# Reshaping a nanobody against a pyridoxamine 5'-phosphate oxidase domain protein

The target is a bacterial pyridoxamine 5'-phosphate oxidase N-terminal domain-containing protein.

Target sequence: MSDEQASEADSADYEDVTDWWLDEESEEAMLAAQAECTFIWANKEGWPVGVIMSFIWRQGRFWLTASSQRARIAAVRRDPRVCIVVTSTGAAGVPQRQTVTYKGICRLHDDDETKVWFYPELAAALHDGEDMQRHFARFLDSPRRVILEVEPTQRISFDGTKQSTATAAWIEGSR

Starting nanobody, numbered sequentially along the chain: QVQLQESGGGLVQPGGSLRLSCAASGTIDSLDFMGWYRQAPGKERELVASILDDGSTDYAESVEGRFTISRDNVKNTLYLQMNSLKPEDTAMYYCRDFDDASWGQGTQVTVSS

Backbone model:
Amino acid sequence: MSDEQASEADSADYEDVTDWWLDEESEEAMLAAQAECTFIWANKEGWPVGVIMSFIWRQGRFWLTASSQRARIAAVRRDPRVCIVVTSTGAAGVPQRQTVTYKGICRLHDDDETKVWFYPELAAALHDGEDMQRHFARFLDSPRRVILEVEPTQRISFDGTKQSTATAAWIEGSR
Amino acid sequence: QVQLQESGGGLVQPGGSLRLSCAASGTIDSLDFMGWYRQAPGKERELVASILDDGSTDYAESVEGRFTISRDNVKNTLYLQMNSLKPEDTAMYYCRDFDDASWGQGTQVTVSS
């Protein structure tokens, strides 16, 4: 079946999602502006389970935190494969309808070297004011808390602004 | 995802007291870092009190000495005892588990003569 016509771009195919991938700059801007993601793991029965978590995007990796007593921590010790979804919803200063899905490998940290930079950086991302940030960072550093580092291994992205533009051009070109 | 339900808000005169409750449920075994936030109209949410599972607490300067945070780990319930209430304490009050980024519906506290 050969249906690719070197056909004109007179009408962009709005069902072809490869035309609407986020470029690298848009992806970085969204990840820098957004503070929340969906964090997804596999439970013991193999079902995907997801929760909303705060995160830092730093040097190509996601950094998050939870108490070691949470089911998500036992799950990633058992199987470090996770999925993270980030959208532009609620993120100031970035275009709407952007999303990225990452498959990744999660590693856990409880060492002081990681804590010394991560807790203050997370507190600064979540709160204004130096006093509030110090208070929050101090309480993050509790005996049972661990830090999650997710290294992305595969991504799927979508830029809804490109889809909207292509649909409008298609309608005009179809006269 | 932890599910949180706040209650105990209401209308109270300046100088009065209220006790807020937050029932936690869901697929959790134990919570660690919890807190109470408040949001007045037109303002951002602010953290007013925090507690760890070992009982350590901290407070925003504006409420220290007047508010007391506590928790009952058997009932999975967080409390905020609010004494000597002032009109500037008027806000929607939310509890939060810091491992999850979701919020409950909150409970309204109104301090008015």

All structures and binding effects here are computed, not measured, and may be mistaken.

## CDR3 and the surrounding loops

The first mutant combines S50N, F98Y and A101R. In the starting design, our first template, S50 of CDR2 hydrogen-bonds to the target's H135 and touches F139. In CDR3, F98 rests on the target's F136, while A101 lies against E36, I52 and M53, pairing its backbone with that of I52.

Together, the replacements appear highly detrimental to predicted binding. No reliable complex emerges, so there are no new contacts to inspect. Every new side chain is larger, and crowding is one possible cause.

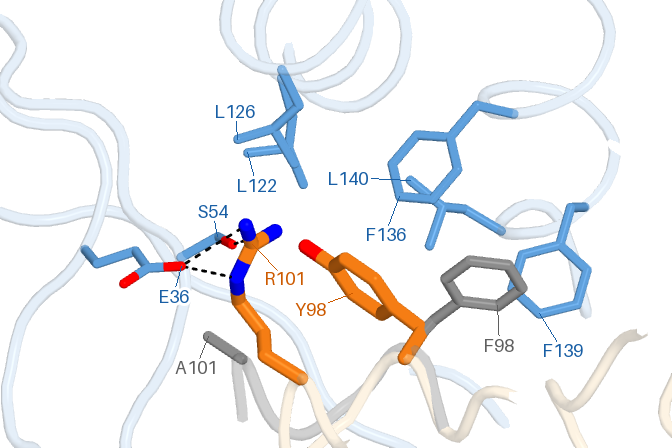
F98Y and A101R near target residues E36, S54, L126 and F136, with old side chains in gray, new ones in orange and the target's residues in blue. Throughout, dashed lines are the polar contacts of just the one model drawn; the text counts only contacts that most of the models share.

Next come D32Q, F33P and F98W. In CDR1, D32 hydrogen-bonds to the target's S142 and forms a salt bridge with R145. F33 sits against the target's F136, F139 and L140, sharing F136 with the binder's F98.

With these in place, the binder is predicted to bind far worse, and its placement is again uncertain. The lost charge, proline's constraint on the backbone or tryptophan's bulk could each be responsible.

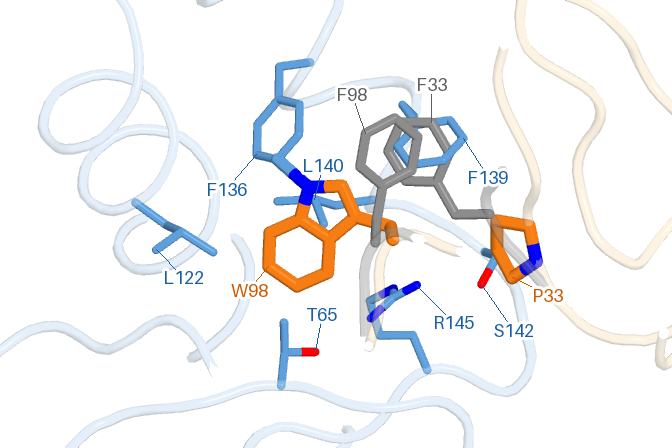
F98W and F33P near the target's F136, F139, L140 and R145.

## The helix carrying H135 and F139

S56L and D58F both alter CDR2. S56 only grazes the target's F139. D58 lies against H135 and F139, hydrogen-bonding to the former, and forms a salt bridge with the target's R138.

The binder's predicted grip tightens, and this mutant becomes the template. L56 now rests on F139, and F58 covers H135 and F139 without the old polar bonds. The binder's L47 also reaches F136, and the S30 backbone bonds to the target's R70. Covering this aromatic helix face with nonpolar side chains seems to be worth more than the salt bridge.

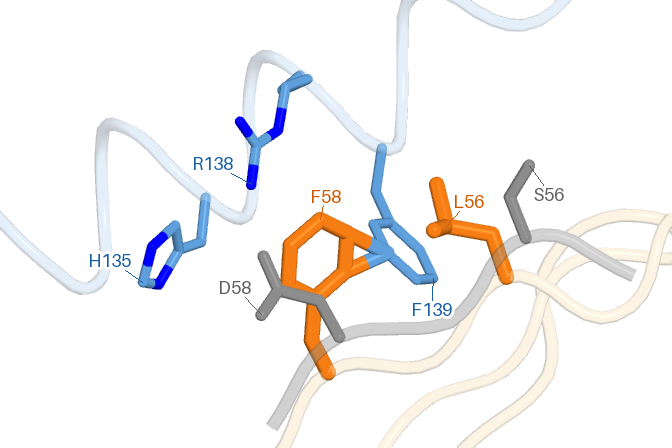
D58F and S56L beside the target's H135, R138 and F139.

The next mutant carries F33L, D100N and L56S, a return to the original serine. F33 touches the target's F136, F139 and L140, and L56 touches F139. D100, which began with salt bridges to the target's R70 and R72, merely brushes I52 in this template.

This variant is predicted to bind more avidly, and all three replacements carry forward. L33 keeps F136 and F139 but leaves L140, S56 still meets F139, and N100 remains marginal. The contacts do not explain the gain, though leucine at 56 is evidently dispensable in this combination.

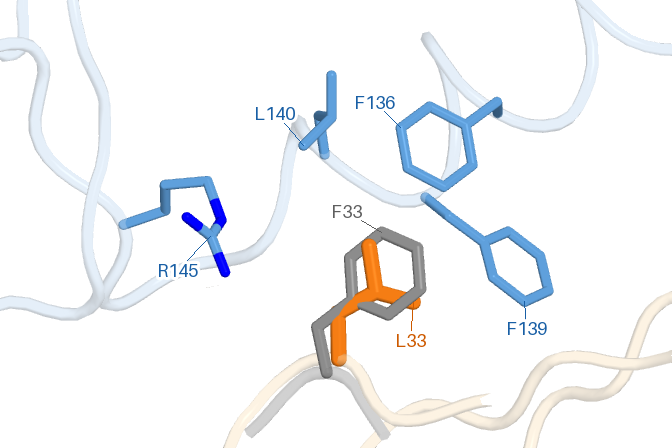
F33L with the target's F136, F139, L140 and R145.

## The strand around I52

A101Q enlarges the binder's alanine that sits against the target's E36, I52 and M53 and bonds to the I52 backbone.

The mutant is predicted to bind more weakly than the template, which stays. Q101 keeps those contacts and even adds a hydrogen bond to the target's S54. Perhaps fitting a long polar side chain against the strand costs more than that bond returns.

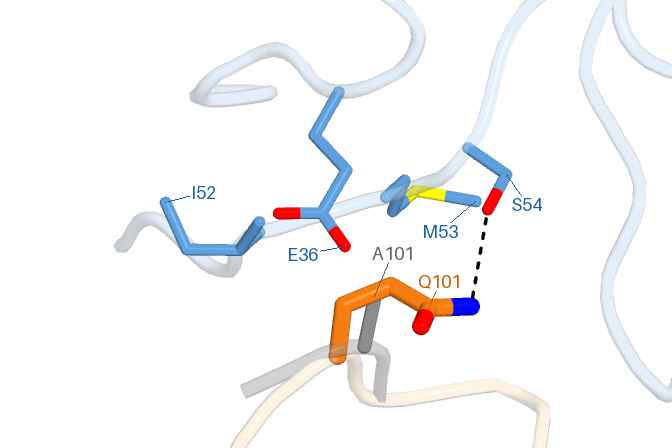
A101Q against the target's E36, I52, M53 and S54.

## CDR2 and its neighbors

F58M changes the binder's ring that now lies on the target's M132, H135 and F139.

The replacement appears beneficial to predicted binding and joins the template. M58 keeps H135 and F139 and trades M132 for F136, suggesting that a flexible hydrophobic chain fits the helix better than a rigid ring. Other contacts shift too: the binder's D29 meets the target's R70, S30 hydrogen-bonds to Q69, and D32 loses its bond to S142. The binder's E61 also comes near the like-charged D131 of the target.

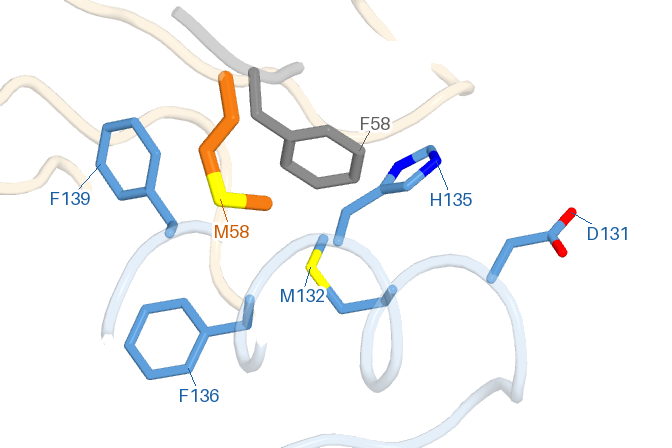
F58M among the target's M132, H135, F136 and F139.

L52I and A101R arrive together. The binder's L52 touches the target's F139 and S142, while A101 occupies its place by E36 and the I52 strand.

With this pair, the nanobody is predicted to bind worse, so the template stands. The binder's new I52 keeps only F139. R101 gains a salt bridge with the target's E36 and a hydrogen bond to S54, and D32 regains S142, but D29 loses R70 and S30 loses its bond to Q69. Either replacement could be responsible, although the arginine echoes glutamine at 101: extra polar bonds bring no net gain.

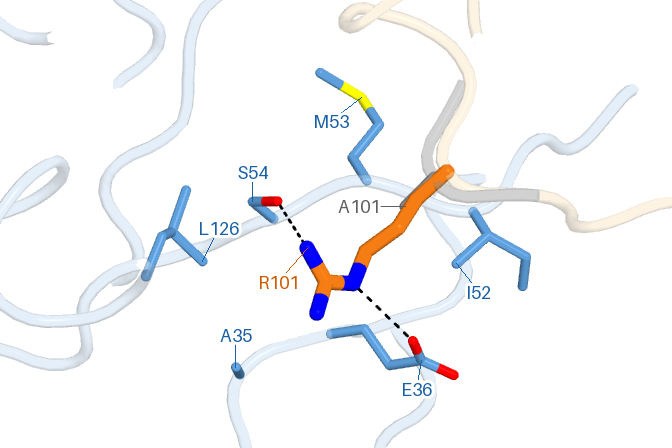
A101R near the target's E36, I52, M53 and S54.

L52E, on its own, puts a charge where the binder's leucine meets the target's F139 and S142.

The modelled grip loosens greatly. E52 touches only F139, and a new bond from the binder's D32 to the target's S67 does not compensate. A carboxylate probably gives up water here and gets little back from the aromatic ring.

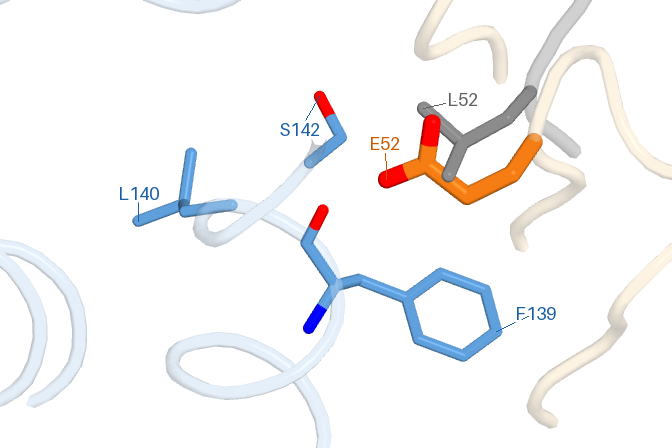
L52E beside the target's F139, L140 and S142.

## The arginine cluster and the F139 edge

D29N, F98D and D99N rearrange the binder's charges. D29 touches the target's R70 and bonds to the A71 backbone, and F98 now nestles against L126, F136 and L140. D99 forms salt bridges with the target's R70 and R145, touches A66, and hydrogen-bonds to the S67 backbone and, through its own backbone, to R72.

This variant is expected to bind far less avidly than the template, and no dependable docking is found. It removes acids from a positive patch and adds one to a greasy patch, and either could be costly.

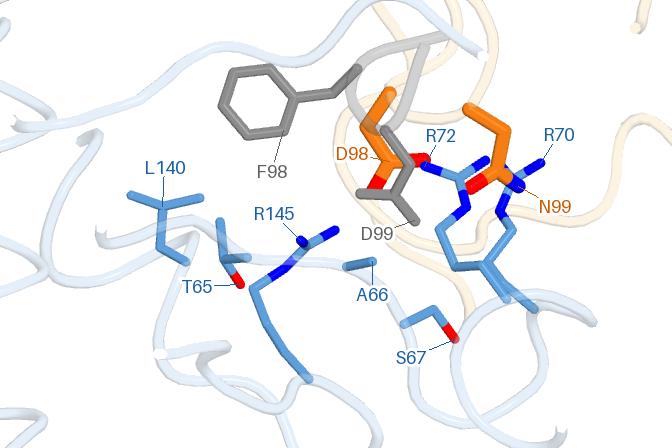
D99N and F98D, laid onto the template's pose, near the target's S67, R70, R72, L140 and R145.

L52G strips away the binder side chain that touches the target's F139 and S142.

The mutant is predicted to bind more weakly. G52 hardly reaches F139, and the binder's D29 and S30 no longer rest on the target's R70 and Q69. Isoleucine, glutamate and glycine at 52 all give up S142, which suggests that leucine's shape matters along with its hydrophobicity.

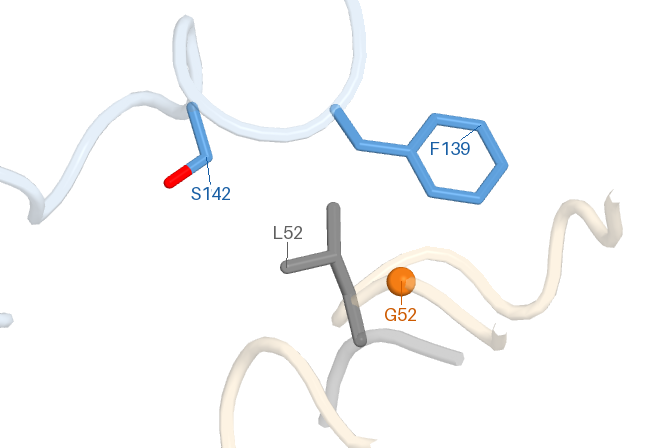
L52G with the target's F139 and S142.

## In and around CDR3

D99E and A101I enlarge two binder residues: the acid bridging the target's R70 and R145, and the alanine against E36, I52 and M53.

The pair appears strongly detrimental to predicted binding. Yet E99 keeps its salt bridges and hydrogen bonds, and I101 keeps its contacts while adding the target's S54. In CDR1, D29 loses R70 and S30 its bond to Q69. The added bulk may strain a snug loop, but the contacts cannot say which replacement matters.

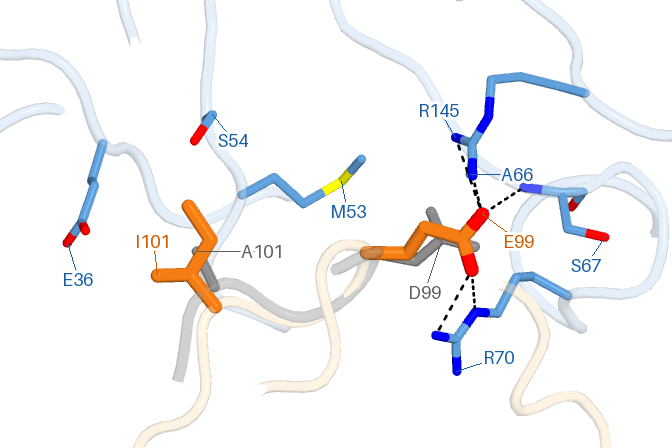
D99E and A101I with the target's E36, M53, S54, S67, R70 and R145.

S102L replaces a binder serine that only skims the target's I52.

With leucine here, the nanobody's computed binding is about the same, and the template is kept. L102 finds no lasting partner, so the position seems peripheral. The bond from the binder's S30 to the target's Q69 disappears at no evident cost.

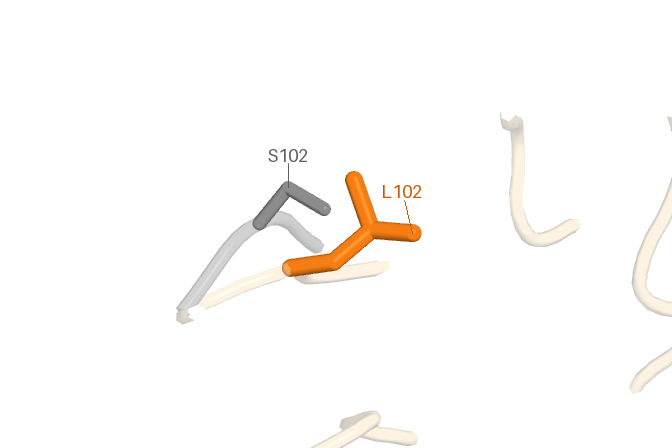
S102L, with no target residue close enough to be drawn.

The next mutant pairs D32M with F98D. The binder's D32 touches the target's S67 and forms a salt bridge with R145, while F98 sits on L126, F136 and L140.

The predicted grip loosens sharply. M32 lies along the target's S67, Q69 and R70 without the salt bridge, and D98 scarcely meets F136. The binder's S30 also leaves Q69, and L52 leaves S142. Both sites seem mismatched, with a nonpolar chain in polar surroundings and an acid in hydrophobic ones.

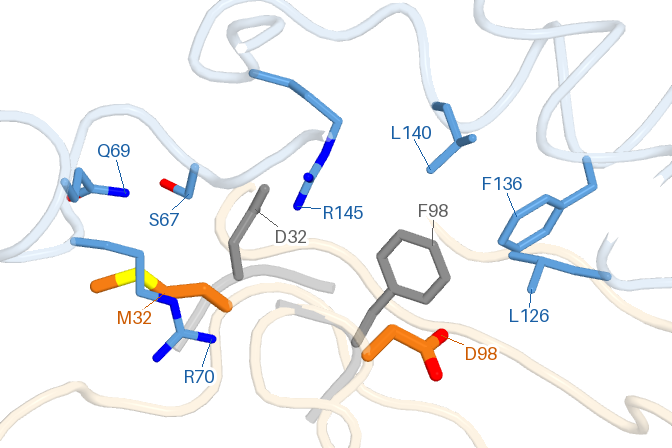
D32M and F98D near the target's S67, Q69, R70, F136 and R145.

A101P removes the backbone NH from the binder residue that pairs with the target's I52 and touches E36 and M53.

This variant is expected to bind about as well as the template, which stays. P101 loses the backbone bond and E36 but holds on to I52 and M53. The binder's S56 and F98 pick up the target's F139 and R145, respectively, while D29 and S30 slip from R70 and Q69. Compactness at 101 may matter more than the hydrogen bond.

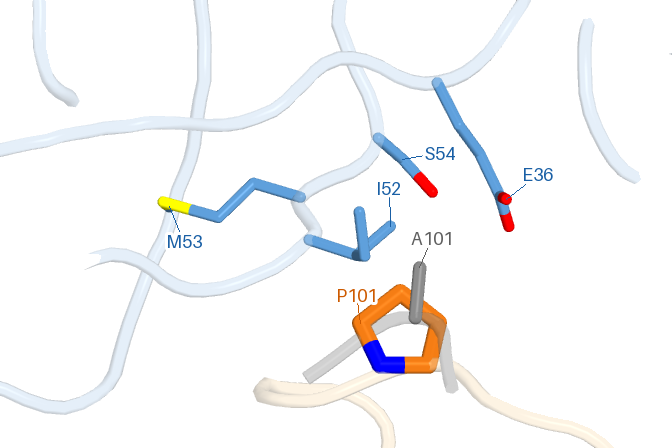
A101P against the target's E36, I52, M53 and S54.

R96H and F98Q come next. The binder's R96 hydrogen-bonds to the target's S54, and F98 lies against L126, F136 and L140.

The mutant is predicted to bind about as strongly as the template and is not adopted. H96 has no steady partner, and Q98 only brushes the target's S54, L126 and F136. The contacts do not explain this tolerance. It does suggest that 98 needs no ring, at least alongside H96, and that any harm from aspartate there goes beyond lost packing.

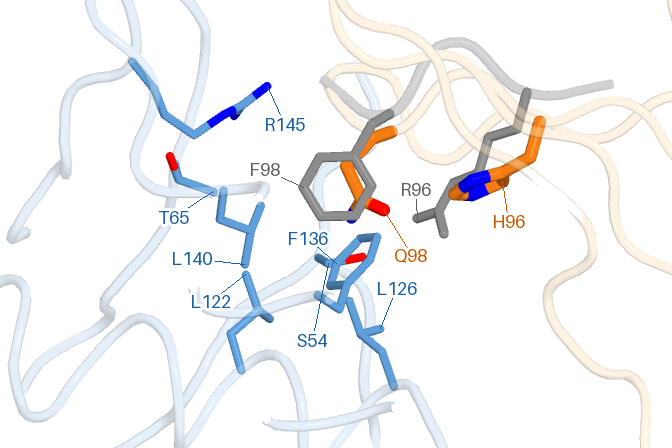
F98Q and R96H near the target's S54, L126, F136 and L140.

## Position 58 on the helix

M58D restores the starting aspartate where the binder's methionine touches the target's H135, F136 and F139.

The replacement appears highly detrimental to predicted binding. D58 hydrogen-bonds to H135 and still touches F139, but it loses F136 and does not recover the original salt bridge with R138. As a lone change, it supports the inference that this helix face prefers a hydrophobic partner.

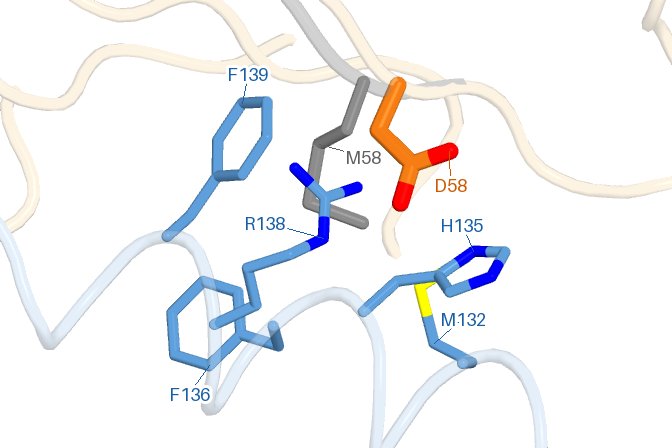
M58D beside the target's H135, F136, R138 and F139.

## What the target wants

The best design is the template established by F58M. It differs from the start by F33L, D58M and D100N, is predicted to bind far better, and has a confidently modelled interface.

Final sequence: QVQLQESGGGLVQPGGSLRLSCAASGTIDSLDLMGWYRQAPGKERELVASILDDGSTMYAESVEGRFTISRDNVKNTLYLQMNSLKPEDTAMYYCRDFDNASWGQGTQVTVSS

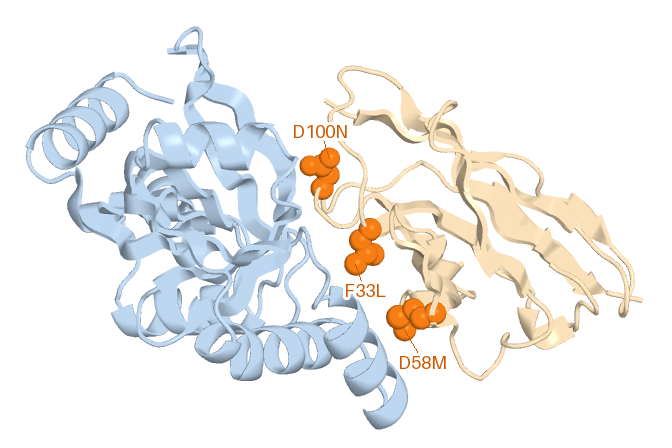
The final complex, with the target in pale blue, the binder in pale orange and the side chains that differ from the start as orange spheres.

The predictions favor hydrophobic cover for the target's H135, F136 and F139. The clearest evidence is for methionine at binder position 58 and leucine at 52, with acids strongly disfavored at both. L33 and L47 also contribute contacts. F98 lies against the same patch, but may be replaceable by a neutral side chain.

Near the target's R70 and R145, the predictions favor keeping the binder's aspartates, especially D32 and D99, although these were only changed alongside other residues. D97 also pairs with the target's R70 and D53 with R144, and neither was varied. N100 bonds to R72 in the final model.

Against the target's I52 strand, binder position 101 does best with compact alanine or proline, while 102 seems to matter little. The changes to avoid are added bulk at 99 and 101, acids on the hydrophobic patch, and the loss of acids facing the arginines.